# Antibody mutations at a helix and loop of Snakin-1

An aspartate on one helix of Snakin-1, a cysteine-rich plant antimicrobial peptide, sits ringed by the light chain of the starting antibody Fv. All structures and binding effects here are computed, and none is measured.

Target: MKLIKVASALESPGALQPTVDCGNECSRRCADAGVQDRCLKYCGICCRLCKCVPSGTYGNKHECACYRDKLSSKGKPKCP

Starting binder: VH: EVQLQESGPSLVKPSQTLSLTCSVTGDSITNHYQSWIRKFPGNKLEYMGYIKGKGRTHYHPSLKSRISITRDTSKNQYYLQLNSVTTEDTATYYCARSPTIYWGQGTSVTVSS VL: DIVLTQSPATLSVTPGDSVSLSCRASQSVEEFVHWYQQKSHESPRLLIKYASESLSGIPSRFSGSGSGTDFTLSINSVETEDFGMYFCQQVNGKLKTFGGGTKLEIK

Predicted structure:
Amino acid sequence: MKLIKVASALESPGALQPTVDCGNECSRRCADAGVQDRCLKYCGICCRLCKCVPSGTYGNKHECACYRDKLSSKGKPKCP
Amino acid sequence: EVQLQESGPSLVKPSQTLSLTCSVTGDSITNHYQSWIRKFPGNKLEYMGYIKGKGRTHYHPSLKSRISITRDTSKNQYYLQLNSVTTEDTATYYCARSPTIYWGQGTSVTVSS
Amino acid sequence: DIVLTQSPATLSVTPGDSVSLSCRASQSVEEFVHWYQQKSHESPRLLIKYASESLSGIPSRFSGSGSGTDFTLSINSVETEDFGMYFCQQVNGKLKTFGGGTKLEIK
């Protein structure tokens, strides 16, 4: 069973629930990317949707099934 | 809170090397792209280059023969070295972390005899 | 190199006016444009990323639009603290470049 947690201000209990800092998490994820802002843009999109970014600068996508499973319109992995 | 601070000389003579330090607090520099940007008199900005989390660098082509960006991860500092400066290198120099939300205060450098 | 041309170079307005600043790229940069504000004696401040994405802490009167080669920063009802320089930056690759800037000044 996949547990997908969608966190937003509207879904948070009084805005006290911890949220993912997608800016910082994606800056870390993309720290070794070849073209940084392409990595940052798509990591940001995926992080906002999944509320999760895998550890490290590549791989480890098993940590975040939502992030792992997102596909582009061409059927390739969308999230870096 | 992430903070960046430039330090170094405010006056450098032509043909000498400009050396600047960016001191970073609040996060490890190995977790992010770290960059140098300068603003010339007349408000023109130039992205000079960056150092990646694993230490690889990329430089603006117009500078690559005389620029070096290095770091000391134990001090959480990264550095700009610009060789053979001329008066055209007079500018305010900024260190910045990508994404470019975090900027240092800037340091003014004049290249003059 | 990708060249960004900002226009106008100077824009003189009265507080309360609404304005649009133009940034045009010499070739397509998709949505990979950021907008910055820089006031006198301050560091640049990121206002808009990726052409139109808003940021926390930036007043909602700032908005961005465009894709490809033609980009606009709009300021709805200019306030006195908005005067200063505005720069676009393209980030569609390893080489990142800035436009020449637009100075927003009081009429």

That aspartate is target D37, with basic R38 and K41 nearby. The heavy chain meets target S27, Q36 and the loop from A31 to A33. Numbering runs sequentially along each chain rather than by an antibody scheme. Each design mutates the baseline, the best binder so far, and its mutations are kept only if it is predicted to improve on it.

## Design 1

Heavy-chain Y33->L replaces a ring that rests against target A31 and Q36 and hydrogen-bonds to the A33 backbone. Light-chain E30->N replaces a salt bridge partner of target R38. Versus the baseline, this pair is predicted to bind worse. Leucine keeps only Q36 and asparagine merely grazes R38, so lost polar pairing at either site could be responsible.

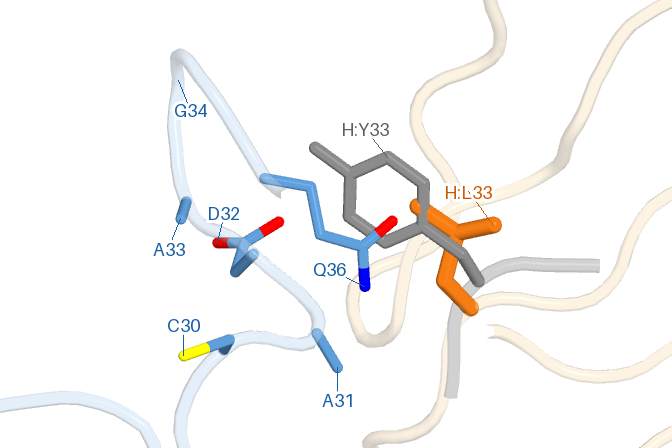
Heavy-chain Y33->L near target A31, A33 and Q36, with the old side chain gray, the new one orange and target residues blue. The close-ups each come from a single predicted structure, whose polar contacts are dashed; a bond that most other predictions lack is treated as absent in the text.

## Design 2

Heavy-chain Y33->H revisits that ring. Heavy-chain S98->G and P99->G replace a serine bonded to target S27 and Q36 and a proline with little contact, while light-chain E31->D shortens the acid paired with target K41. The variant is expected to be better able to bind and becomes the baseline. Histidine hydrogen-bonds to Q36 and aspartate keeps the salt bridge. The glycines may let their loop relax, though no mutation can be credited alone.

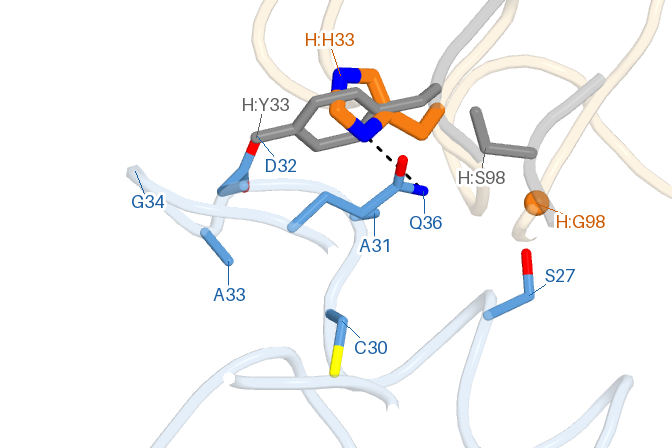
Heavy-chain Y33->H and S98->G near target S27, A31 and Q36.

## Design 3

Heavy-chain G98->L changes a residue that brushes target S27, Q36 and L40, and light-chain G93->S one that brushes target V35. In the model, the pair seems binding-neutral. Neither side chain gains a firm contact. Heavy-chain H32 bonds to Q36 in place of H33, a swap that may even out.

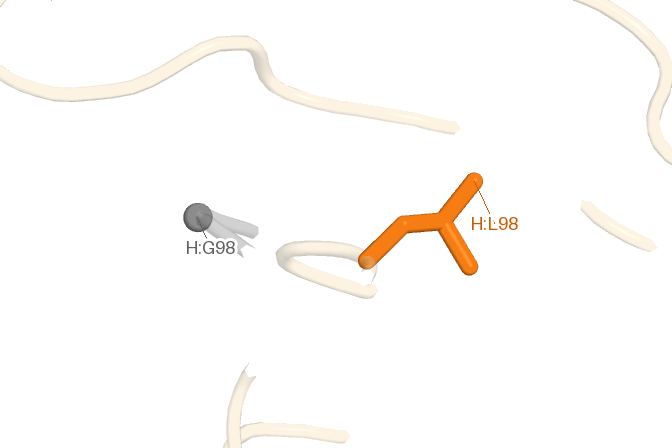
Heavy-chain G98->L, with the old binder laid onto the new pose and no target residue close enough to draw.

## Design 4

Heavy-chain R97->H replaces an arginine hydrogen-bonded to target N24, and light-chain V91->I enlarges a side chain against target D37. Following these mutations, the modelled complex is far less stable. Histidine makes no lasting contact. Isoleucine still meets D37, but light-chain H34 loses its bond there, perhaps through crowding.

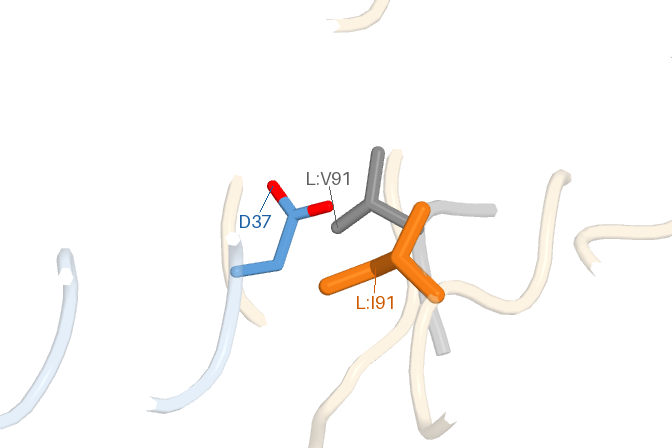
Light-chain V91->I beside target D37.

## Design 5

Heavy-chain H33->F replaces the histidine bonded to target Q36, and light-chain G93->I adds bulk near target V35. Carrying both, the binder is predicted to be weaker than the baseline. Phenylalanine lies against A31 and Q36 but its ring cannot hydrogen-bond, and isoleucine finds no partner. Light-chain H34 and K96 also lose bonds to D37 and Q36 respectively, suggesting a wider disturbance.

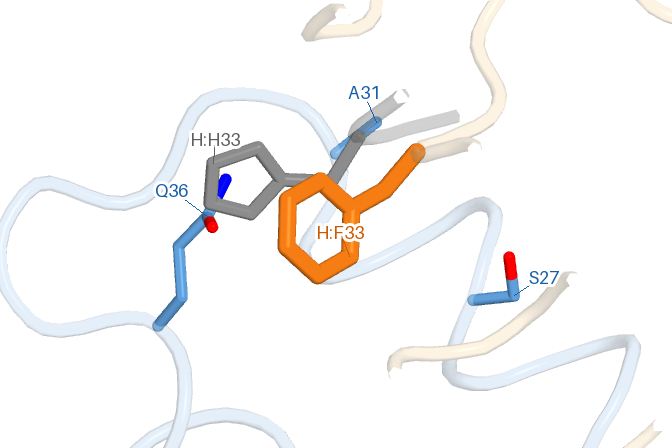
Heavy-chain H33->F near target S27, A31 and Q36.

## Design 6

Heavy-chain K52->W replaces a lysine bonded to the target D32 backbone. Light-chain Y50->K replaces a ring that lies against and hydrogen-bonds to target D37 and K41. After these mutations, the computed affinity is much lower. Tryptophan spreads across D32 to G34, while the new lysine keeps only K41. Those neighboring positive charges may repel, although the bulky tryptophan could also be costly.

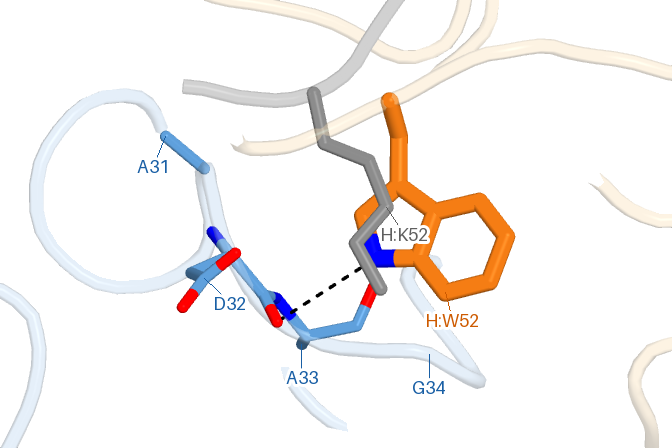
Heavy-chain K52->W beside target A31, D32, A33 and G34.

## Design 7

Heavy-chain G53->R alters a residue whose backbone bonds to target A31 and D32, and heavy-chain R97->S replaces the partner of target N24. Heavy-chain Y102->F and light-chain G93->L change residues that graze target D21 and V35. Versus the baseline, this design is predicted to bind worse. Arginine keeps the A31 bond, but the other substitutions make little or no contact. Lost hydrogen bonds to N24, D32, Q36 and D37 may explain the decline.

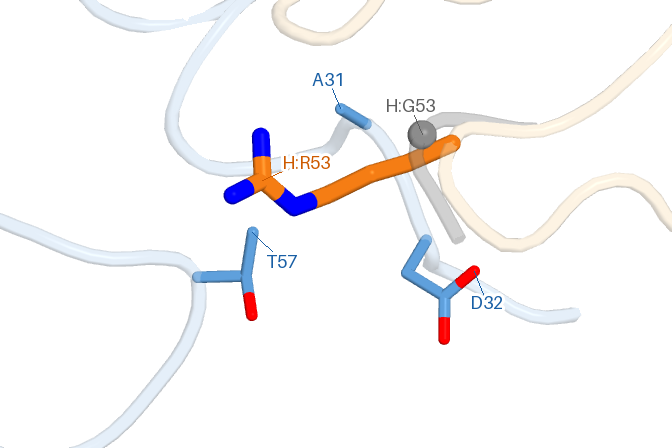
Heavy-chain G53->R near target A31, D32 and T57.

## Design 8

Heavy-chain H32->L replaces a contact with target S27 and R28, and heavy-chain K54->R one with target D32. Light-chain V91->K and K94->Q change residues against target D37 and G34. The variant is expected to be less able to bind. Leucine reaches S27, Q36 and L40, arginine retains D32, and glutamine only skims G34. Lysine forms a salt bridge with D37 as light-chain H34 loses its bond, so it may be intruding on an already satisfied site.

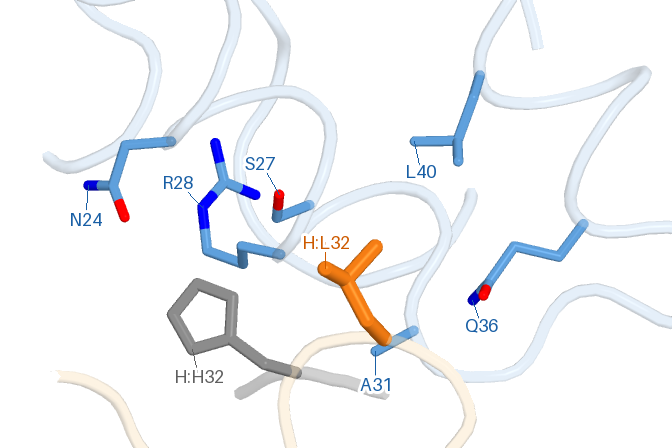
Heavy-chain H32->L near target S27, R28, Q36 and L40.

## Design 9

Heavy-chain G98->N adds a side chain near target S27. Light-chain F32->Y changes a ring spanning target D37, R38 and K41, while light-chain V91->K and K96->H replace a close neighbor and a salt bridge partner of D37. In the model, the combination seems to hurt binding. Residue 98 gains a backbone bond to S27, but tyrosine loses K41 and neither lysine nor histidine forms a salt bridge with D37. The heavy chain's hold on A31 and D32 also loosens, so the cost is probably shared.

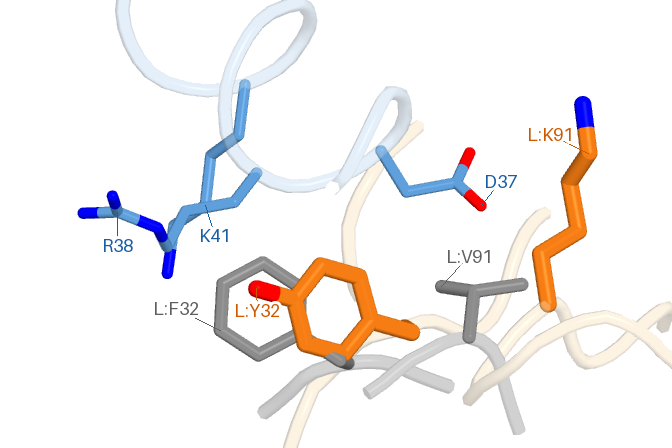
Light-chain F32->Y and V91->K near target D37, R38 and K41.

## Design 10

Heavy-chain G98->P stiffens a position with only glancing contacts, and light-chain Y50->L replaces the ring bonded to target D37 and K41. Following these mutations, the modelled complex is about equally stable. Proline grazes Q36 and leucine retains only K41. The tyrosine's hydrogen bonds may be dispensable, or offset by new heavy-chain bonds from N31 to S27 and H32 to Q36.

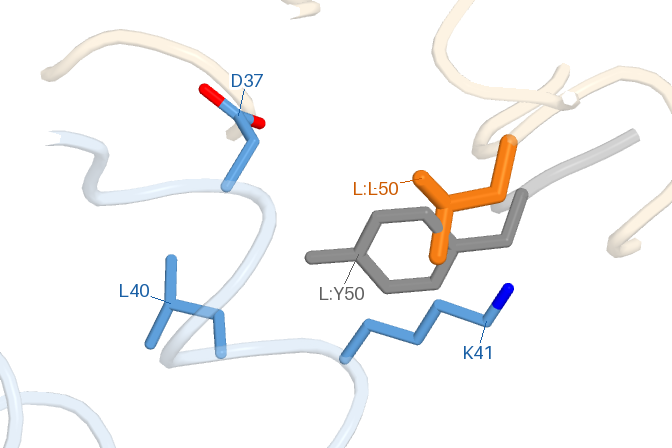
Light-chain Y50->L near target D37, L40 and K41.

## Design 11

Heavy-chain H32->L again replaces the contact with target S27 and R28, now with light-chain G93->T near target V35. Carrying these, the binder is predicted to be stronger and becomes the baseline. Leucine nestles against S27, Q36 and L40 and forms a backbone bond with S27, while threonine stays peripheral. The nonpolar fit plausibly helps, which would put the loss in design 8 down to its other mutations. Heavy-chain R97 releases N24, so that bond appears optional.

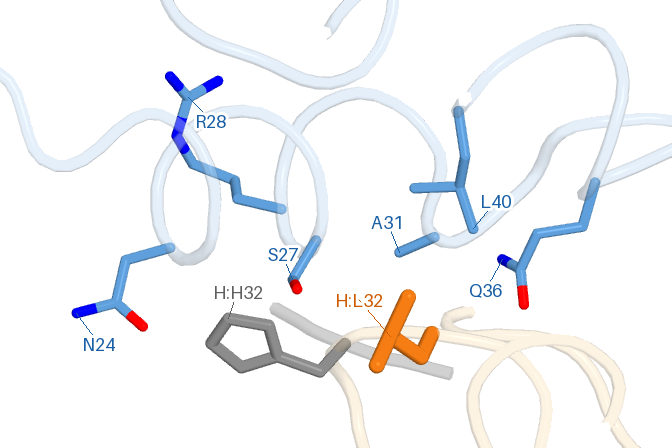
Heavy-chain H32->L near target N24, S27, Q36 and L40.

## Design 12

Heavy-chain L32->N replaces that leucine, and heavy-chain H33->Y the histidine bonded to target A33 and Q36. Light-chain D31->E and V91->A alter the partners of target K41 and D37. After these mutations, the computed affinity is lower. Asparagine bonds to Q36 but gives up S27 and L40, while the other positions keep their partners. Lost nonpolar contact is a likely contributor.

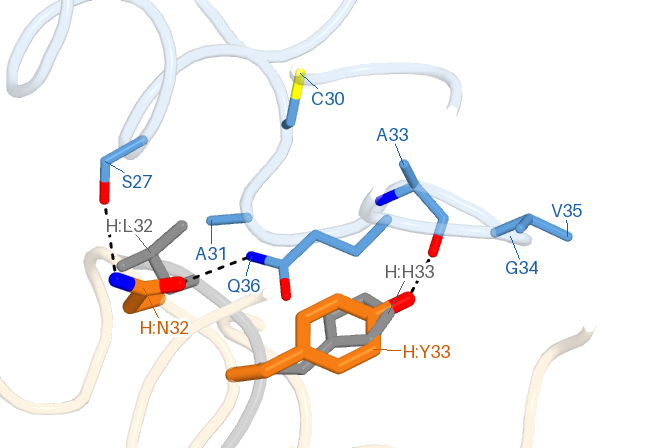
Heavy-chain H33->Y and L32->N near target S27, A31, A33 and Q36.

## Design 13

Heavy-chain L32->F and G98->S change residues touching or skimming target Q36 and L40. Light-chain Y50->F and K96->Y replace a hydrogen bond donor and a salt bridge partner of target D37. Versus the baseline, this design is predicted to bind worse. Heavy-chain F32 touches only S27, to which serine now bonds. Light-chain F50 keeps its packing, and Y96 hydrogen-bonds to D37. Poorer fit at heavy-chain 32 or the missing charge could explain the result.

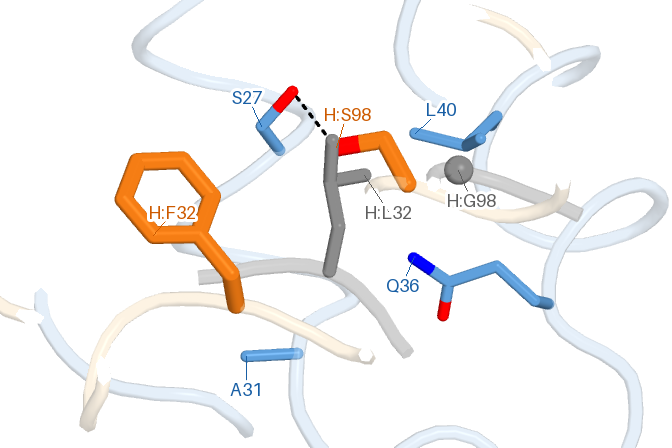
Heavy-chain L32->F and G98->S near target S27, Q36 and L40.

## Design 14

Heavy-chain K52->S shortens the lysine bonded to the target D32 backbone, and light-chain V91->A trims a neighbor of target D37. Heavy-chain Q34->W and light-chain V33->L change residues without lasting target contact. The variant is expected to be better able to bind and becomes the baseline. Serine hydrogen-bonds to D32, perhaps making room for heavy-chain R56, which gains a salt bridge there. Alanine still meets D37. Tryptophan and leucine remain off the interface, so any effect of theirs would be indirect.

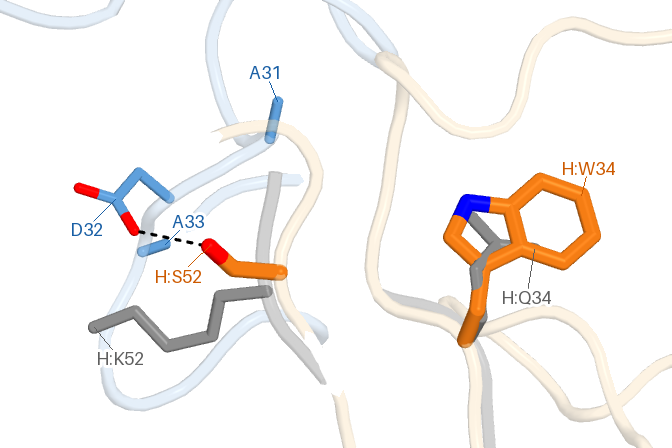
Heavy-chain K52->S and Q34->W, with target A31, D32 and A33.

## Design 15

Heavy-chain R56->Y replaces the arginine paired with target D32, and heavy-chain G98->T adds a side chain near target Q36. In the model, the pair seems to hurt binding greatly. Tyrosine rests against D32 without the salt bridge or backbone bond, probably a major cost. Threonine makes only glancing contacts, and neighboring G99 loses its backbone bond to Q36.

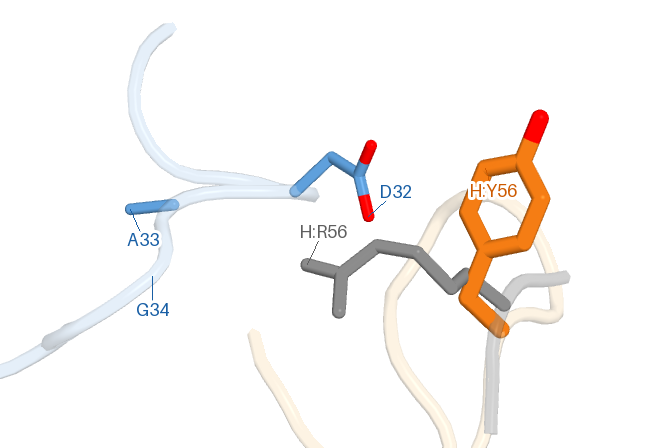
Heavy-chain R56->Y near target D32, A33 and G34.

## The final design

Design 14 is the best overall, with a confidently modelled interface and far better predicted binding than the start. It carries the mutations of designs 2, 11 and 14.

Final binder: VH: EVQLQESGPSLVKPSQTLSLTCSVTGDSITNLHWSWIRKFPGNKLEYMGYISGKGRTHYHPSLKSRISITRDTSKNQYYLQLNSVTTEDTATYYCARGGTIYWGQGTSVTVSS VL: DIVLTQSPATLSVTPGDSVSLSCRASQSVEDFLHWYQQKSHESPRLLIKYASESLSGIPSRFSGSGSGTDFTLSINSVETEDFGMYFCQQANTKLKTFGGGTKLEIK

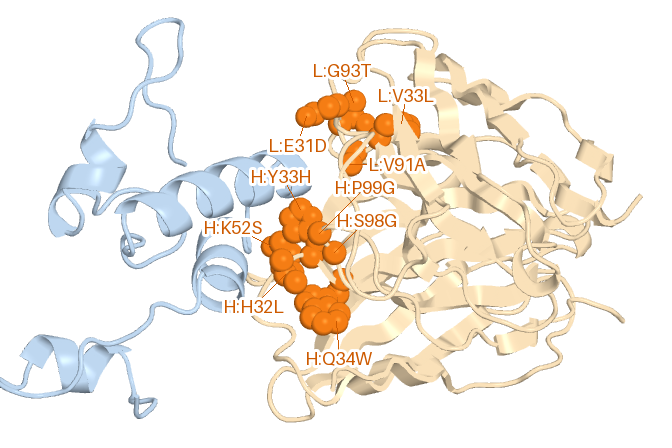
The final complex, with the target pale blue, the binder pale orange and side chains that differ from the start as orange spheres.

## What Snakin-1 wants from a binder

The predictions favor complementary charges. Heavy-chain R56 pairs with target D32, supported by small, polar S52. Light-chain K96 pairs with target D37, supported by H34, and light-chain acids at 30 and 31 meet target R38 and K41.

They also favor leucine at heavy-chain 32 against target S27, Q36 and L40, histidine at heavy-chain 33 beside A33 and Q36, and backbone pairing between heavy-chain G53 and target A31. On the light chain, F32 and Y50 cover D37 and K41, although leucine at 50 appears tolerable.

The predictions argue against removing these salt bridges, placing lysine at light-chain 50, or exceeding valine's size at light-chain 91. Every design combines mutations, so each preference remains an inference.